# Substitutions in an antibody Fv modelled against rubredoxin

The starting design is an antibody Fv that sits against rubredoxin from Magnetococcus, with loops from both its heavy and light chains touching the target.

Target: MGVWCCMSCEYEYDEEVGSTATGIVAGTDFDTLPKDWRCPVCGLSKEHFQSEDMLRGESPIELADADDEEIEF

Starting design: VH: EVQLVESGGGLVQPGGSLRLSCAASGFTILLSGMHWVRQAPGKGLEWVARILSLDNIIRYADSVKGRFTISADTSKNTAYLQMNSLRAEDTAVYYCAKALFSEERISGFVWGQGTLVTVSS VL: DIQMTQSPSSLSASVGDRVTITCRASQDISVLGINRLAWYQQKPGKAPKLLIYWASNLESGVPSRFSGSGSGTDFTLTISSLQPEDFATYYCQQQLHLRRTFGQGTKVEIK

All structures and outcomes here are computed, and real binding may differ. Numbering is sequential along each chain. Antibody residues are marked heavy or light, and unmarked residues belong to the target.

The interface centres on the target stretch from M7 to E12. Heavy G33, heavy H35 and light R100 converge on E10, while heavy R50 and heavy R59 form salt bridges with E12. To one side, CDR-H2 meets Y11 and the S19–A21 loop. To the other, the light chain covers M7 and the helical residues E52, L55 and R56.

Each design is built on the running best and compared with it.

## Heavy L52Y + light R100I

Heavy L52 in CDR-H2 packs on Y11, and light R100 in CDR-L3 pairs with E10. The design ranks worse. The tyrosine lies against E10 and V41 instead, and the isoleucine makes no lasting contact. Losing the salt bridge is a plausible cost, though either substitution could contribute.

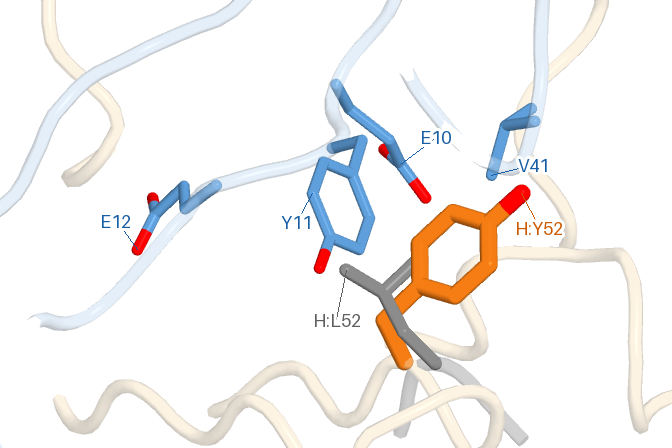
Heavy L52Y near E10, Y11, E12 and V41, with the old side chain gray, the new one orange and target residues blue. Here and below, any dashes link polar atoms that lie close in one sampled model; the text follows the consensus of the predictions, so the two can differ.

## Heavy L52M + heavy L54F

These CDR-H2 leucines touch Y11 (heavy L52) and A21 and P40 (heavy L54). Predicted binding is reduced. The methionine moves to E10 and the phenylalanine adds Y11 and V41, but heavy D55 loses its hydrogen bonds to S19 and T20. The added bulk may displace that polar anchor.

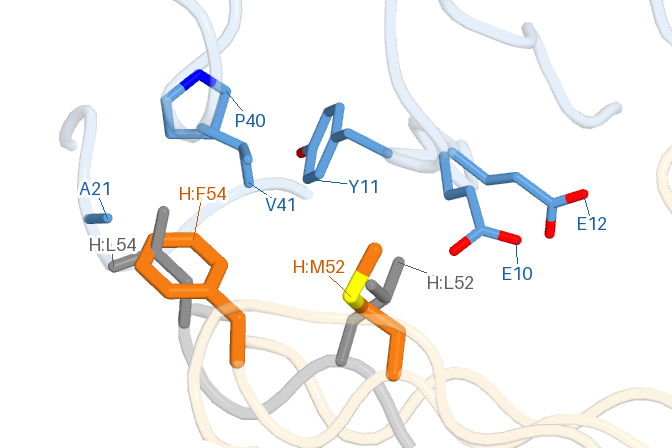
Heavy L52M and heavy L54F among E10, Y11, E12, A21, P40 and V41.

## Heavy R105T + light L98H

Heavy R105 in CDR-H3 only grazes S8, while light L98 in CDR-L3 rests on E12. The pair is predicted to be helpful and becomes the running best. The threonine also just brushes S8, but the histidine adds a hydrogen bond to E12. A polar partner may suit that carboxylate better, although the two effects cannot be separated.

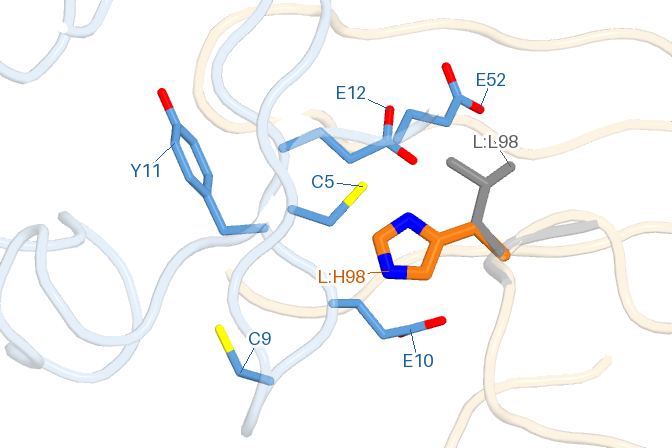
Light L98H beside E10, Y11, E12 and E52.

## Heavy D55T + heavy I57V

In CDR-H2, heavy D55 hydrogen-bonds to Y11, S19 and the backbone of T20 and A21, and heavy I57 touches V17. The predicted effect is strongly negative. The threonine keeps only packing on Y11, the valine scarcely reaches E12, and heavy L54 leaves A21 and P40. Threonine probably cannot replace a carboxylate that accepts hydrogen bonds from several directions.

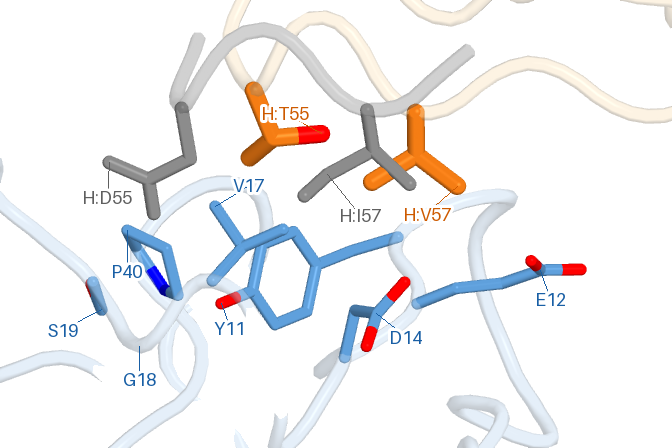
Heavy D55T and heavy I57V near Y11, E12, V17 and S19.

## Heavy G33R + heavy E104Q

Both residues bond through their backbones, heavy G33 in CDR-H1 to E10 and heavy E104 in CDR-H3 to S8. This design ranks far worse. The glutamine keeps its bond, but the arginine presses on C9 and E10, the pose shifts, and heavy H35 loses its bond to E10. Crowding seems to outweigh any charge attraction.

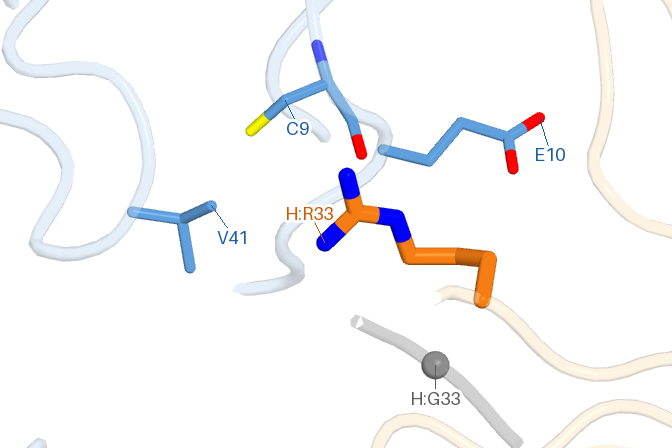
Heavy G33R next to C9, E10 and V41.

## Heavy R50S + heavy L54Q

Within CDR-H2, heavy R50 pairs with E12 and heavy L54 packs on A21 and P40. The combination is predicted to destabilize the complex greatly. The glutamine keeps that packing and adds V41, whereas the serine has no steady contact. The missing salt bridge is the likelier cause, though a polar amide may also suit the nonpolar patch poorly.

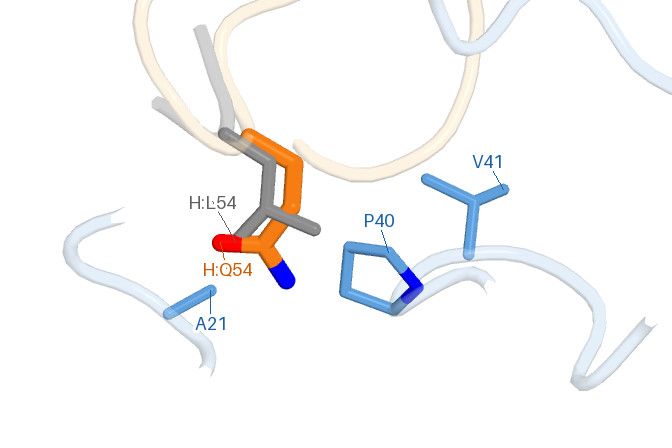
Heavy L54Q against A21, P40 and V41.

## Heavy G33K + heavy L52K

Heavy G33 bonds to E10, and in the running best heavy L52 lies along E10, Y11 and E12. Predicted binding is sharply reduced. No reliable pose emerges, so contacts cannot explain the result. Long, charged side chains may simply not fit here.

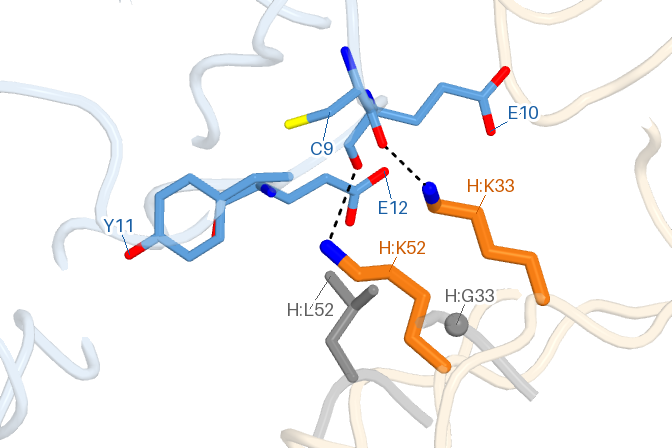
Heavy G33K and heavy L52K with C9, E10, Y11 and E12.

## Heavy R59P + light R100Q

Heavy R59 in CDR-H2 forms salt bridges with E12 and D14, and light R100 with E10. Replacing both is predicted to be very harmful. Neither new residue holds a contact, heavy R50 parts from E12, and heavy D55 loses its bonds to Y11 and S19. The acidic surface appears to need these positive charges, and proline may also distort the backbone.

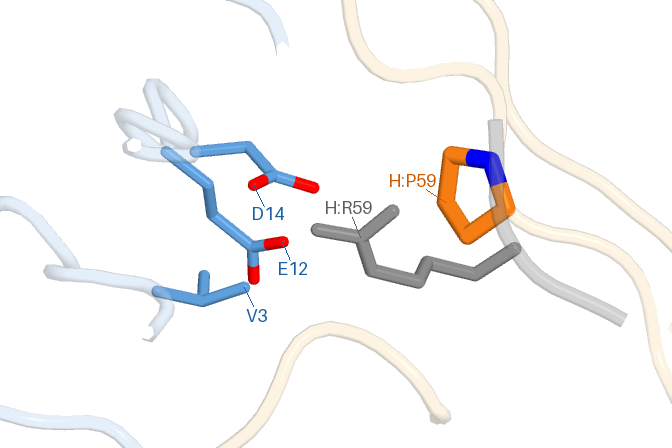
Heavy R59P near V3, E12 and D14.

## Heavy T105L

Heavy T105 lies at the edge of contact with S8. Predicted binding is essentially unchanged, and threonine stays. The leucine does pack on S8, but nonpolar contact with a small polar residue probably offers little.

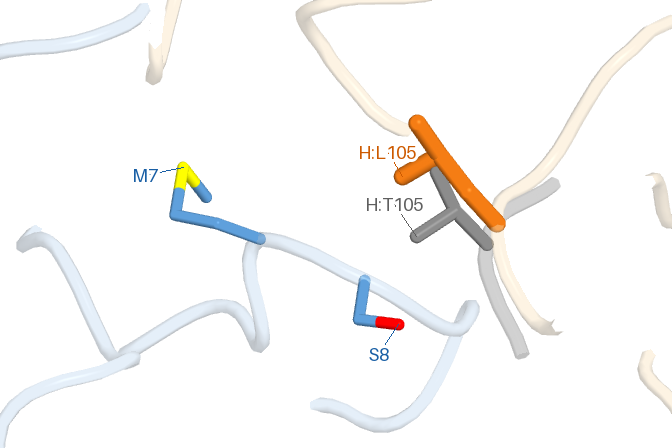
Heavy T105L beside M7 and S8.

## Light H97L

Light H97 in CDR-L3 hydrogen-bonds to E52 and packs on E52 and R56. Predicted binding is improved, and this becomes the running best. The leucine gives up the bond and packs on L55 and R56. Covering the nonpolar parts of this helix seems more valuable than the polar contact.

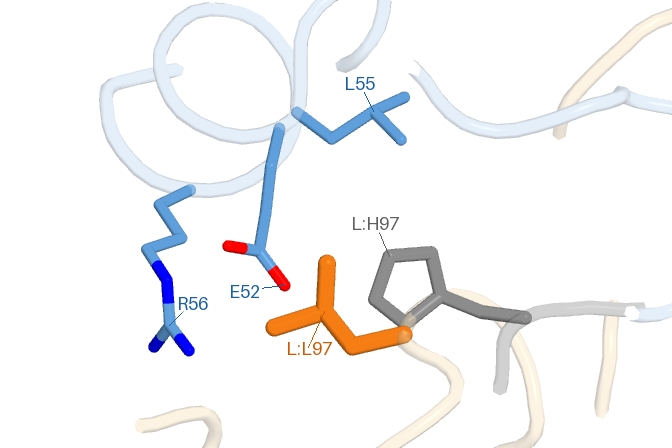
Light H97L alongside E52, L55 and R56.

## Light L96P

The neighbouring light L96 also packs on L55. With proline, the design ranks worse. The ring hardly reaches L55, and light Q27 loses contact with R56. Thinner coverage of the helix is a likely reason, perhaps together with a constrained loop.

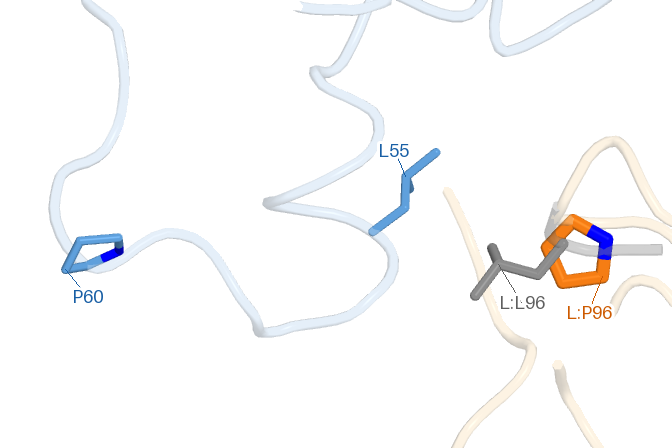
Light L96P near L55 and P60.

## Heavy D55E + heavy A99N

Heavy D55 bonds to Y11 and the S19–A21 loop, while heavy A99 in CDR-H3 packs on E10. The pair is predicted to stabilize the complex and is carried forward. The glutamate keeps the aspartate's bonds and adds packing on A21, while the asparagine only skims E10. Elsewhere, heavy T105 gains a bond to S8, heavy R59 trades D14 for E52, and light H98 loses its bond to E12. The longer carboxylate may fit the loop better, but neither substitution is tested alone.

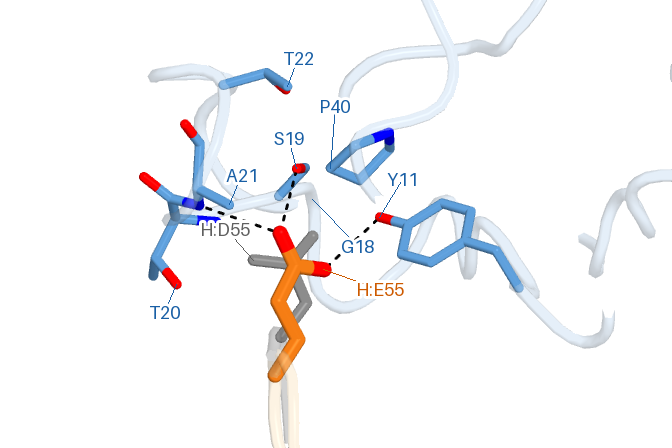
Heavy D55E with Y11, S19, T20 and A21.

## Heavy S32D

Heavy S32 in CDR-H1 has no consistent contact with the target. The substitution is predicted to be harmless but no improvement, so serine stays. The aspartate makes no contact either, and probably lies too far away to matter.

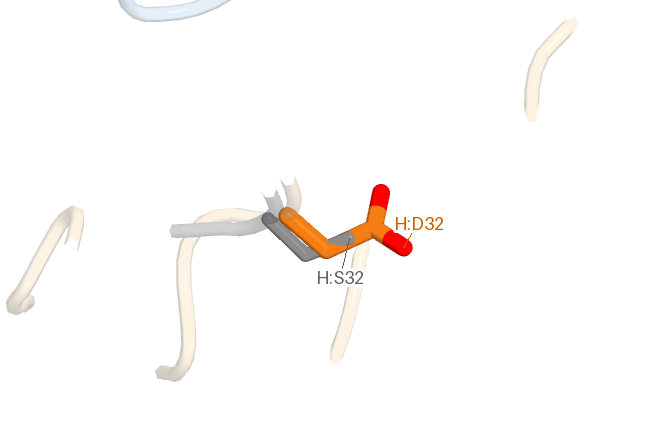
Heavy S32D, with no target residue close enough to draw.

## Heavy L31Y + heavy G33A

In CDR-H1, heavy L31 touches V41 and the backbone of heavy G33 bonds to E10. The predicted effect is neutral, and neither is kept. The tyrosine still meets V41, and the alanine retains the bond while packing on E10. A methyl group apparently fits where arginine and lysine may not.

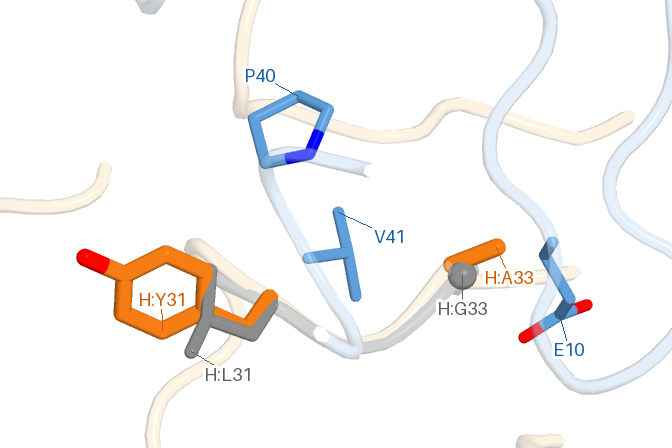
Heavy L31Y and heavy G33A near E10, P40 and V41.

## Heavy L31Y + light L32F

Heavy L31 rests on V41, and light L32 in CDR-L1 on M7. The design ranks about the same, leaving the running best in place. Both aromatics keep those contacts, and the phenylalanine extends to H48 and F49. The contacts do not explain why this wider reach brings no gain.

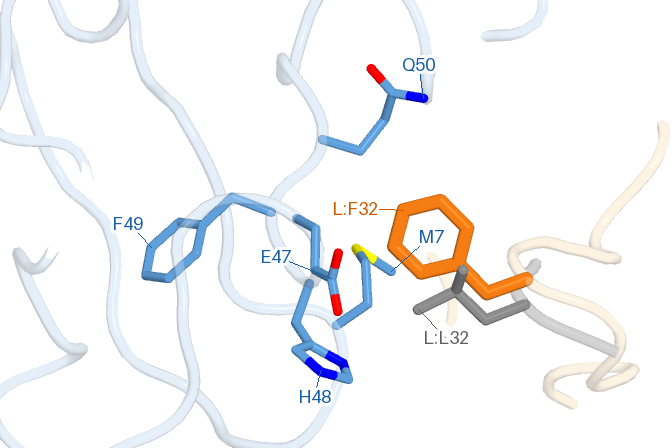
Light L32F among M7, H48 and F49.

## Heavy S102A + light L32F

Heavy S102 in CDR-H3 makes no steady contact, while light L32 packs on M7. Predicted binding is about unchanged, and the pair is not adopted. The alanine stays out of contact and the phenylalanine again reaches H48 and F49, suggesting that this extra packing matters little.

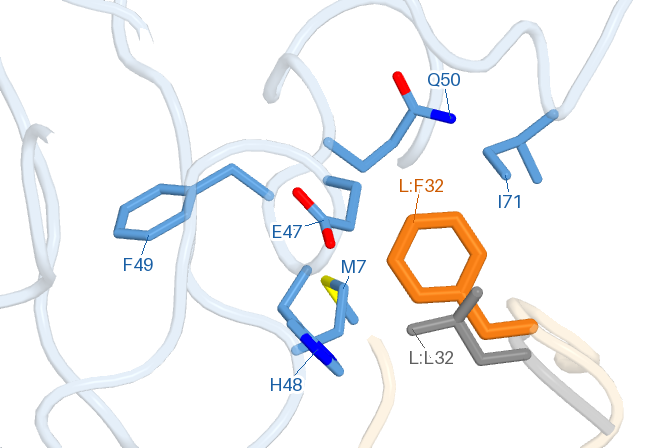
Light L32F with M7, H48, F49 and their neighbours.

## The final design

The best design overall carries heavy D55E + heavy A99N + heavy R105T + light H97L + light L98H. It ranks far better than the start, with a confidently predicted interface in which light H98 now bonds to E52.

Final design: VH: EVQLVESGGGLVQPGGSLRLSCAASGFTILLSGMHWVRQAPGKGLEWVARILSLENIIRYADSVKGRFTISADTSKNTAYLQMNSLRAEDTAVYYCAKNLFSEETISGFVWGQGTLVTVSS VL: DIQMTQSPSSLSASVGDRVTITCRASQDISVLGINRLAWYQQKPGKAPKLLIYWASNLESGVPSRFSGSGSGTDFTLTISSLQPEDFATYYCQQQLLHRRTFGQGTKVEIK

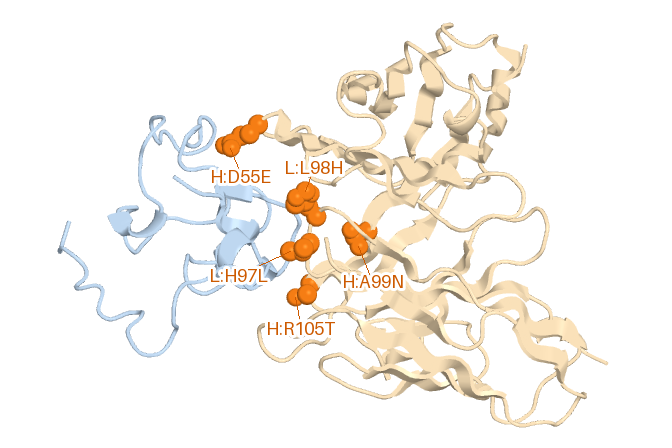
The final complex, with the target pale blue, the binder pale orange and the side chains that differ from the start as orange spheres.

## What this target wants

The predictions favor positive charges around the acidic centre: light R100 for E10, and heavy R50 and heavy R59 for E12. They favor a small residue at heavy 33, which with heavy H35 bonds to E10, and a carboxylate at heavy 55 to hold Y11 and the S19–A21 loop. The best design has glutamate there.

Around this core, they favor leucines at heavy 52 and 54 for Y11, P40 and V41, and at light 96 and 97 for the helix at L55 and R56. Polar histidine at light 98 is part of a favorable pair, while heavy 31, 32, 102 and 105 and light 32 tolerate the alternatives tried.

Although much of the evidence comes from paired substitutions, the predictions argue against removing the arginines facing E10 and E12, losing the heavy 55 carboxylate, placing long basic side chains at heavy 33, replacing the CDR-H2 leucines, or putting proline at light 96.